Q: The target is CcmA, an integral membrane protein from Anaerovibrio, with this sequence: MFDNFKKNVTKNDINTIIDKGTTIKGDINGEENMRVDGTIEGNINLGGSVYIGESGCVIGNITAKDLTIFGVVRGNVNISNRLSICARGQLEGDMITSSLNVETGGQFNGYSKMTVSLA

The starting design is a 94-residue minibinder: SASRDARITAPDEEARNRILNPLVQFASGSPGVEIEFEPSLEADGRPALDVRIKLRDPSEDPDDEDDRRLLERPQDAIAEIARSRGLEVEERAS

Predicted structure:
């Protein structure tokens, strides 16, 4: 059940972790990877990957290269590469992405648009 | 086989994007698999949507019949959803 995620992520370590029980009100901007296990009320604009853990909740918009949702996102997402909605993941809002993965139980409610990435 | 594919060809990008929500709702309810969507282009310029159905927990036996059904049922349903809306579908086994 533990998948290939661990085998392929040797150089893309998480740089910032918002732990369970932490609430941030405000915007987050940066270039690197972030894991959210707490609550963010505001927008996230990162150049890298965002992981919303099962206890994570984002109320606001997300712009990132990759987004993986195990928790809850309420807002619009603009993902230049891959969006994954995992088994308990919930996205309420519109999405733009170049690749979409949905696991059984992943929930999405909103408008969707796919963009073609140049090779 | 741990995956199966389909390609849905649409007359324009709006039609390709409109098929996403019904397919995502179907994917959410499909036990034992995860379903990946990517936009693509036919040689003649028509937009397409590539769909990959992957087993979440493949059996050690590559000939397992339950695994085959887990892949075939969603592949058939995706094709039916798309064809019922007038879209072309090409299915492949992996």

Where do they meet?

A: All structures and binding effects here come from computation, and none is measured in a laboratory. The binder's second strand pairs with the target backbone at Leu100 and Val102, while its first helix lies across the target from Val102 to Met114. Each mutant is made from the current lead, the best design so far, and its replacements are kept only if it is predicted to bind better.

Q: Binder Glu34 hydrogen-bonds to target Asn101 and lies against Glu103, which binder Arg56 only grazes. What does E34Q+R56L do?

A: It is predicted to bind better and becomes the current lead. Gln34 keeps the hydrogen bond, and Leu56 rests against target Glu103. Removing a negative charge beside that glutamate probably relieves repulsion, though either replacement could contribute.

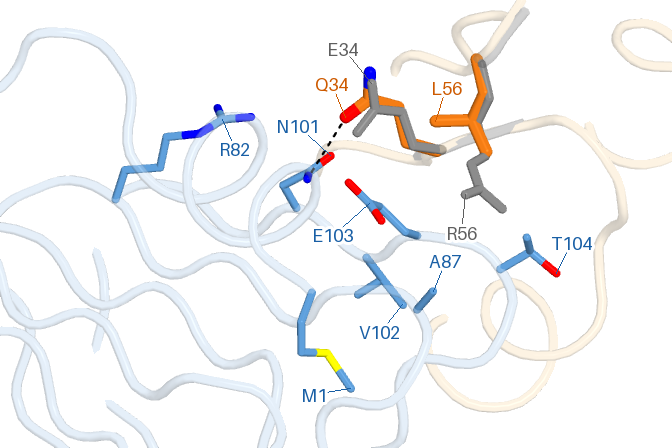
E34Q+R56L near target Asn101 and Glu103, with old side chains gray, new ones orange and target residues blue. Dashes in these pictures mark polar contacts in a single prediction; the text follows the consensus of the predictions, so the two can differ.

Q: What about L20Y+Q25L+F37R? Binder Leu20 and Phe37 both touch target Leu100 and Met114, and Gln25 hydrogen-bonds to the backbone of target Phe108.

A: This mutant is a far poorer predicted binder, with no reliable placement on the target. Polar and charged groups may suit that hydrophobic patch badly, and leucine cannot make glutamine's side-chain hydrogen bond.

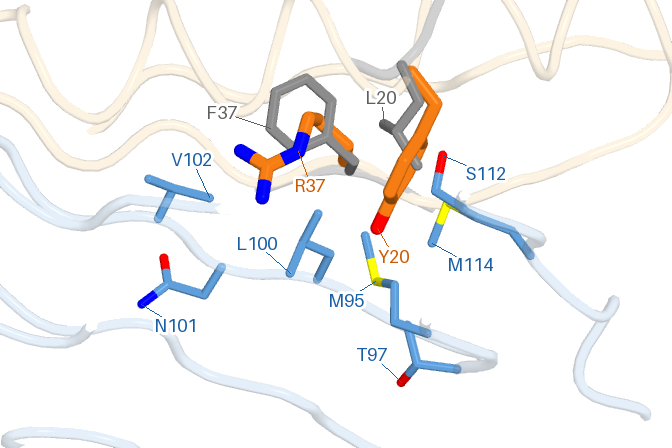
L20Y+F37R overlaid on the earlier design's pose, near target Leu100 and Met114.

Q: Binder Leu20 also touches target Ser112, and the backbone of Ser30 bonds to target Thr104. How does L20W+S30E fare?

A: It is expected to hurt badly. Glu30 keeps the backbone bond and Trp20 gains a hydrogen bond to target Ser112, but the helix loses contacts with target Val102 and Gly110. The large ring may push it out of position.

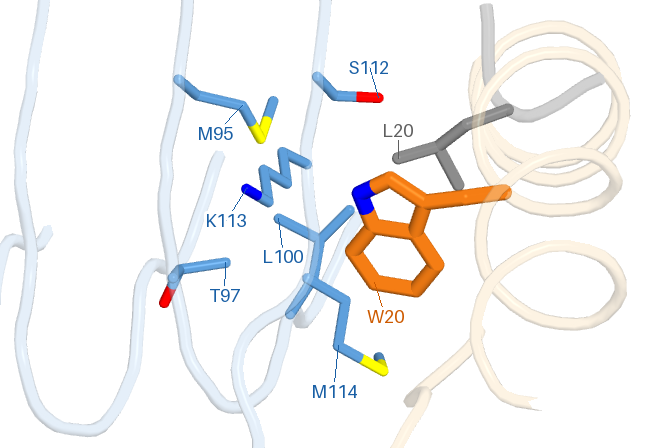
L20W among target Leu100, Ser112, Lys113 and Met114.

Q: And S28A+V33A+F37L? Binder Ser28 hydrogen-bonds to the target loop at Thr104, Gly105 and Gly106, Val33 pairs backbones with target Thr104, and Phe37 covers target Leu100 and Met114.

A: Predicted binding is much worse. Ala33 and Leu37 keep their partners, but Ala28 holds only target Gly105. Losing the serine hydroxyl may matter, as may the smaller hydrophobic side chains.

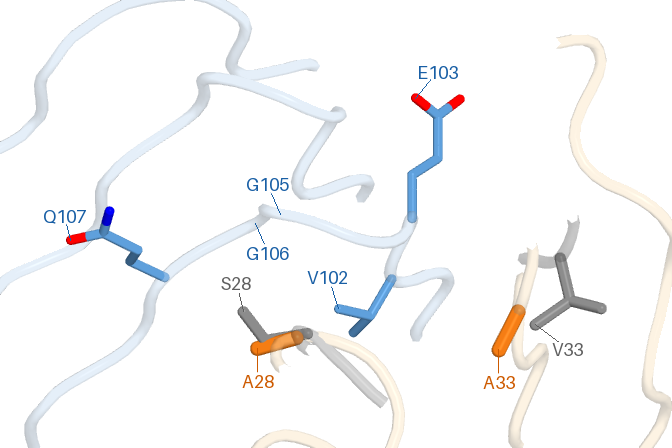
S28A+V33A beside target Val102, Gly105 and Gly106.

Q: L20F+N21D+P39R changes Leu20 on the hydrophobic patch, Asn21, which bonds to target Gly110 and Ser112, and Pro39, which rests on target Met114 and Val116. What happens?

A: It is predicted to bind far worse. Phe20 adds target Lys113, Asp21 loses target Gly110, and Arg39 trades target Val116 for a backbone bond to Ser98. One plausible cost is that aspartate's side chain cannot donate a hydrogen bond as asparagine's does.

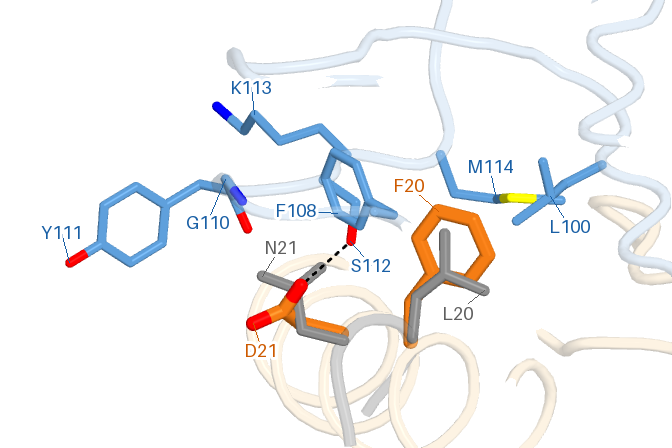
L20F+N21D near target Gly110, Ser112 and Met114, with the old binder overlaid on the new pose.

Q: Binder Asn17 lies against target Lys113. What if it changes along with Ser30, the partner of target Thr104, in N17W+S30N?

A: That is expected to hurt greatly. No dependable pose emerges, so contacts cannot explain it, though tryptophan may be too bulky here.

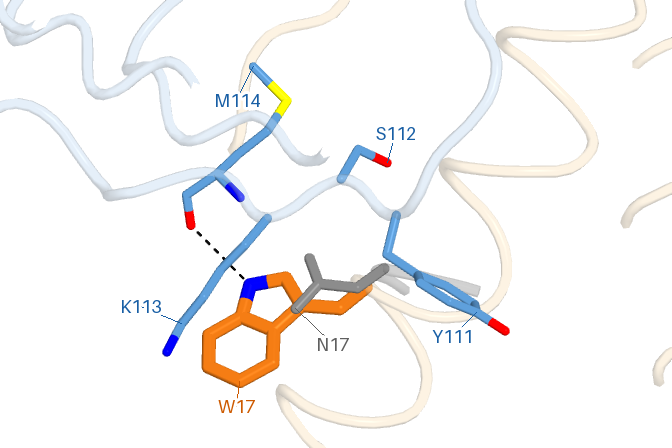
N17W beside target Ser112, Lys113 and Met114.

Q: D5E+T9V+N17D also changes that neighbor of target Lys113, while binder Asp5 and Thr9 have no lasting target contact. What is the result?

A: Predicted binding is about the same, so the current lead stays. Asp17 still touches target Lys113 and adds a bond to the Met114 backbone, without evident benefit.

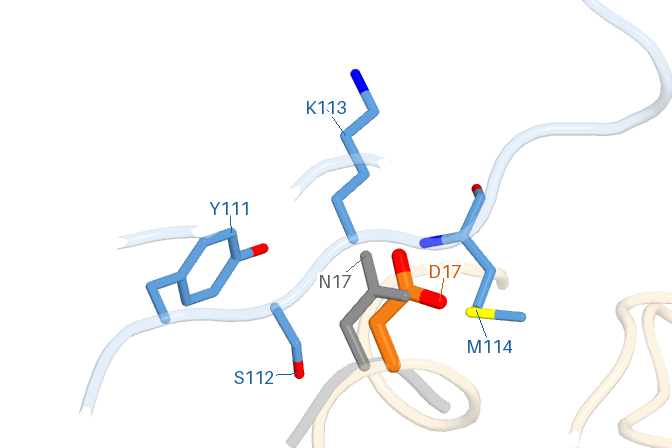
N17D next to target Lys113 and Met114.

Q: How about G29A+Q34M? Binder Gly29 grazes target Thr104, and Gln34 bonds to target Asn101 and touches Glu103.

A: The prediction hardly changes. Ala29 stays peripheral, and Met34 lies against target Asn101 and Glu103 without the hydrogen bond, which suggests that bond is dispensable.

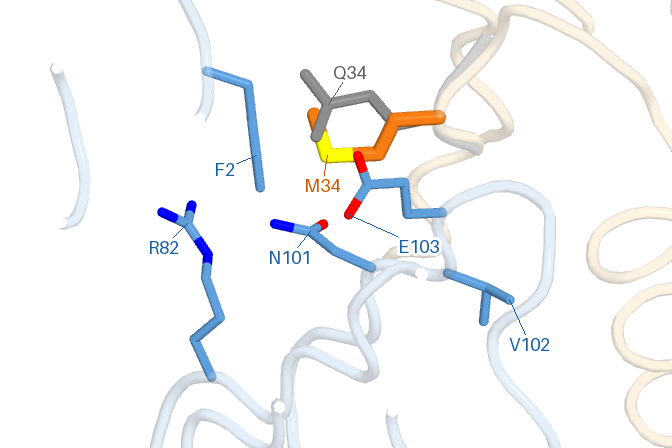
Q34M beside target Asn101 and Glu103.

Q: N21D+F37Y alters the asparagine bonded to target Gly110 and Ser112, and the ring over target Leu100 and Met114. How does it compare?

A: It is a much poorer predicted binder. Tyr37 retains the ring's contacts, while Asp21 again loses target Gly110. Either that loss or a hydroxyl in hydrophobic surroundings could be responsible.

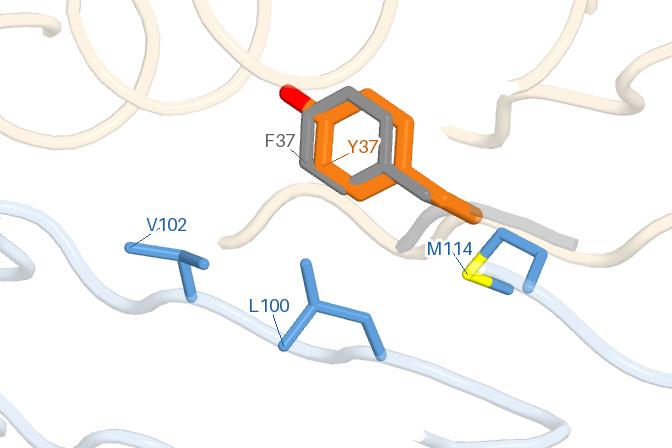
F37Y near target Leu100, Val102 and Met114.

Q: What of S30G+P39M, given Ser30's bond to target Thr104 and Pro39's seat on target Met114 and Val116?

A: It is predicted to bind much worse. Met39 adds contacts with target Ser98 and Thr115, but Gly30 loses its bond. Both replacements free the backbone, which may make the binding shape harder to hold.

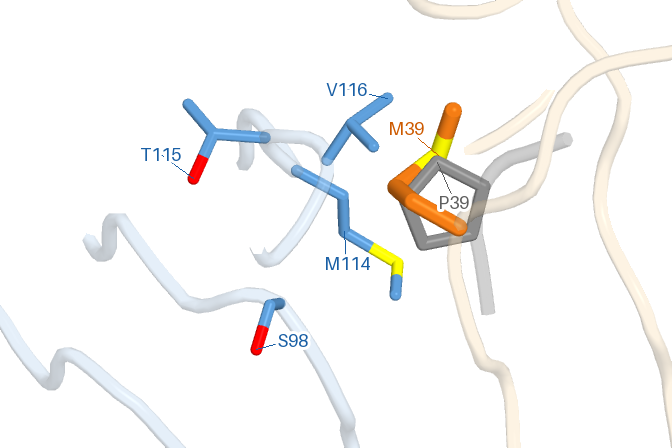
P39M among target Ser98, Met114, Thr115 and Val116.

Q: In S1G+N21G+Q34E, binder Ser1 has no stable target partner, Asn21 bonds to target Gly110 and Ser112, and Gln34 to target Asn101. What follows?

A: The combination is expected to hurt. Gly21 loses both hydrogen bonds, and Glu34 puts a negative charge back beside target Glu103. Both plausibly contribute.

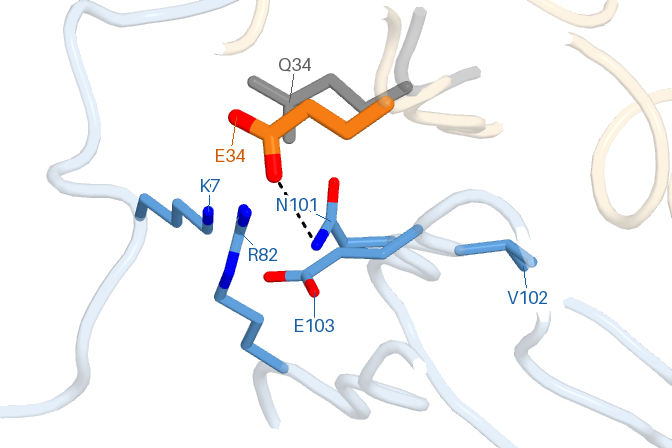
Q34E near target Asn101 and Glu103.

Q: And N17W+P39L, where the old residues touch target Lys113 and the Met114 and Val116 pair, respectively?

A: This is a far poorer predicted binder. As with the earlier Trp17 mutant, its pose is uncertain. That casts suspicion on tryptophan, but losing proline could also matter.

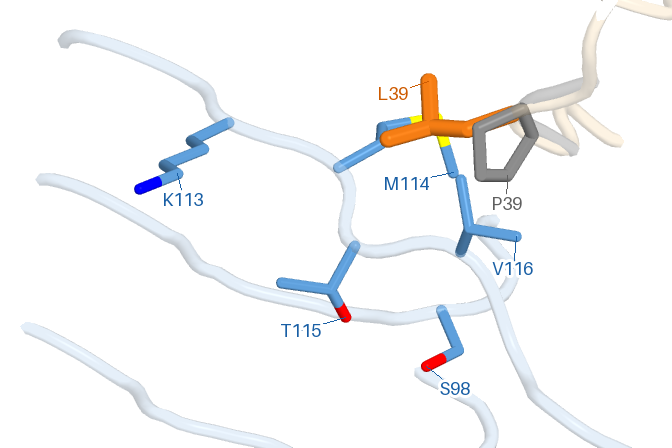
P39L overlaid on the earlier design's pose, near target Met114 and Val116.

Q: Binder Arg16 just brushes target Met114, whereas Ser28 bonds along the target loop from Thr104 to Gly106. What does R16L+S28N give?

A: Much worse predicted binding. Leu16 makes no lasting contact, and Asn28 keeps target Gly105 and Gly106 but loses Thr104. Since the alanine mutant also fares poorly, the loop may favor serine's combination of small size and a hydroxyl.

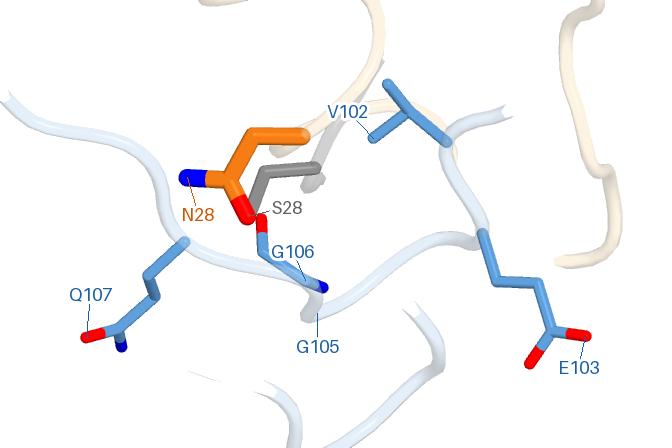
S28N beside target Gly105, Gly106 and Gln107.

Q: Binder Glu36 forms a salt bridge with target Arg82 and touches Asn101, while Leu49 skims target Met114. What about E36Y+L49I?

A: It is expected to hurt severely. Ile49 remains marginal, and Tyr36 reaches target Phe2 and Phe5, but the salt bridge goes and binder Ser28 loses part of its hold on the loop. The aromatic contacts apparently do not compensate.

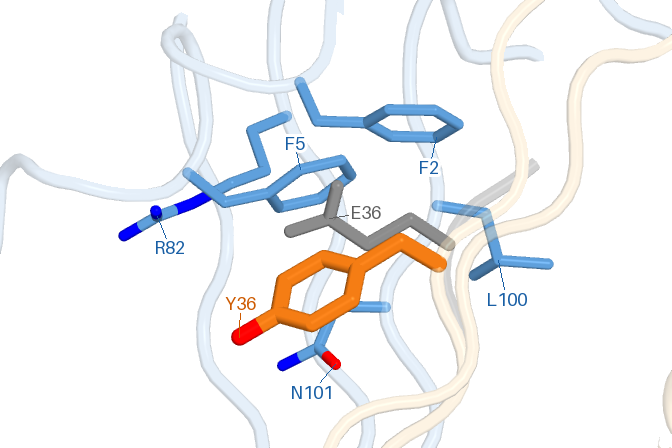
E36Y with target Phe2, Phe5, Arg82 and Asn101.

Q: How does N21F+E36Y do, replacing both that partner of target Arg82 and the asparagine bonded to target Gly110 and Ser112?

A: It is predicted to bind worse. Phe21 meets target Phe108 and Tyr36 meets target Phe2 and Asn101, probably a poor exchange for the polar links. The contacts do not explain why the drop is smaller than in the previous mutant.

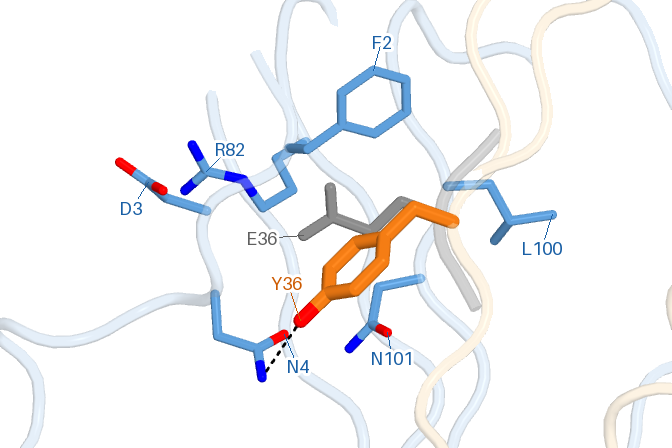
E36Y near target Phe2, Arg82 and Asn101.

Q: I53V+D64T+D76A changes the binder's third strand, a loop and the second helix, all at residues without steady target contact. What is the effect?

A: It is a better predicted binder and becomes the current lead, retaining E34Q+R56L. The new residues do not engage the target either, so contacts offer no explanation. An effect on the binder's fold or overall charge is possible.

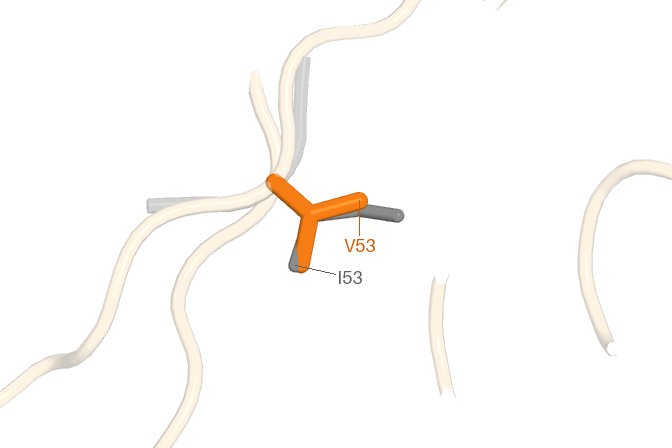
I53V, with no target residue close enough to show.

Q: From that lead, what does N17D+L41V do? Binder Asn17 touches target Lys113, and Leu41 has no regular target partner.

A: Predicted binding is essentially unchanged, so neither replacement is kept. Asp17 again touches target Lys113 and bonds to the Met114 backbone, while Val41 stays uninvolved. Aspartate seems tolerated, perhaps because it matches asparagine in size.

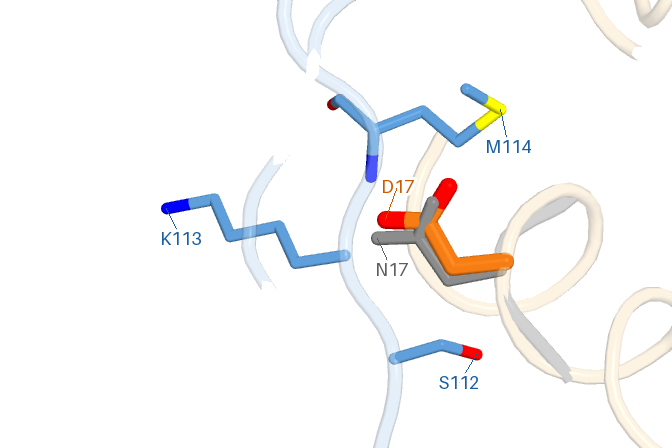
N17D beside target Ser112, Lys113 and Met114.

Q: And G32T+P39W? Binder Gly32 lightly touches target Thr104, and Pro39 sits against target Met114, Thr115 and Val116.

A: It is predicted to bind far worse. Trp39 keeps those partners and adds a backbone bond to target Ser98, while Thr32 makes no lasting contact. Binder Gln25, Val33 and Phe37 lose links to target Phe108, Thr104 and Met114, respectively, suggesting a disturbed fit across the site.

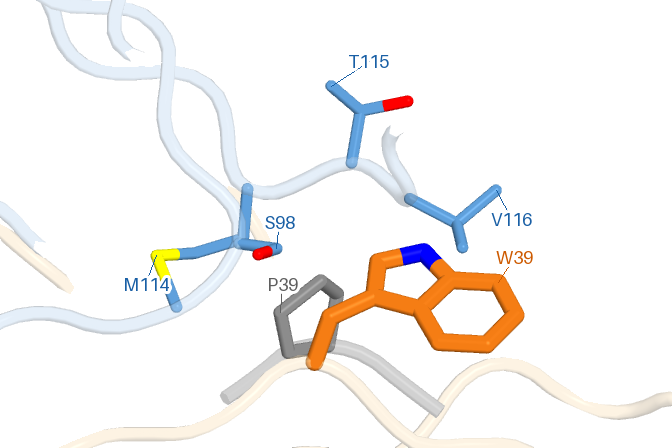
P39W among target Ser98, Met114, Thr115 and Val116.

Q: Which design is best overall?

A: The one carrying E34Q+R56L and I53V+D64T+D76A. It is predicted to bind better than the start, with a confidently modelled interface. Its sequence is: SASRDARITAPDEEARNRILNPLVQFASGSPGVQIEFEPSLEADGRPALDVRVKLLDPSEDPDTEDDRRLLERPQAAIAEIARSRGLEVEERAS

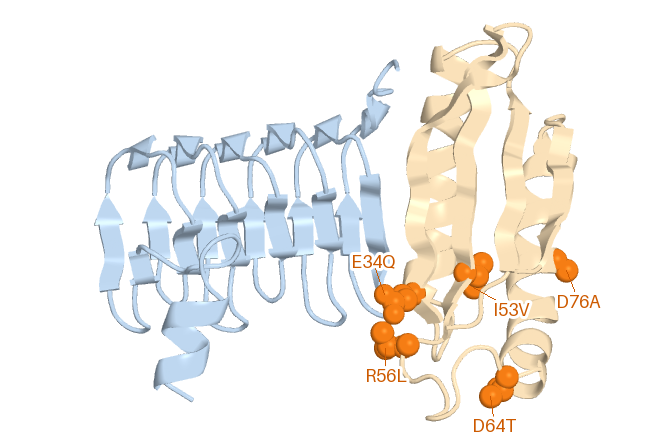
The final complex, with the target pale blue, the binder pale orange and side chains that differ from the start as orange spheres.

Q: What does this target want from a binder?

A: The predictions favor a strand paired with the target backbone from Leu100 to Thr104, beside a closely fitting helix. Hydrophobic binder residues Leu20 and Phe37 cover the patch around target Met114, Val24 and Ala27 meet target Val102, and rigid Pro39 sits by target Val116. Around them, the binder's Asn21 amide bonds to target Gly110 and Ser112, Gln25 to the target Phe108 backbone, and small Ser28 to the target loop, while acidic Glu36 pairs with target Arg82. An uncharged residue at binder position 34, accompanied by Leu56, appears to suit target Glu103, and changes away from the interface can also help.

The predictions disfavor mutants with aromatic bulk at binder positions 17 or 20, or without Asn21, Ser28, Ser30, Glu36, Phe37 or Pro39, even when new contacts appear. Because the replacements come in groups, each single-position preference remains an inference.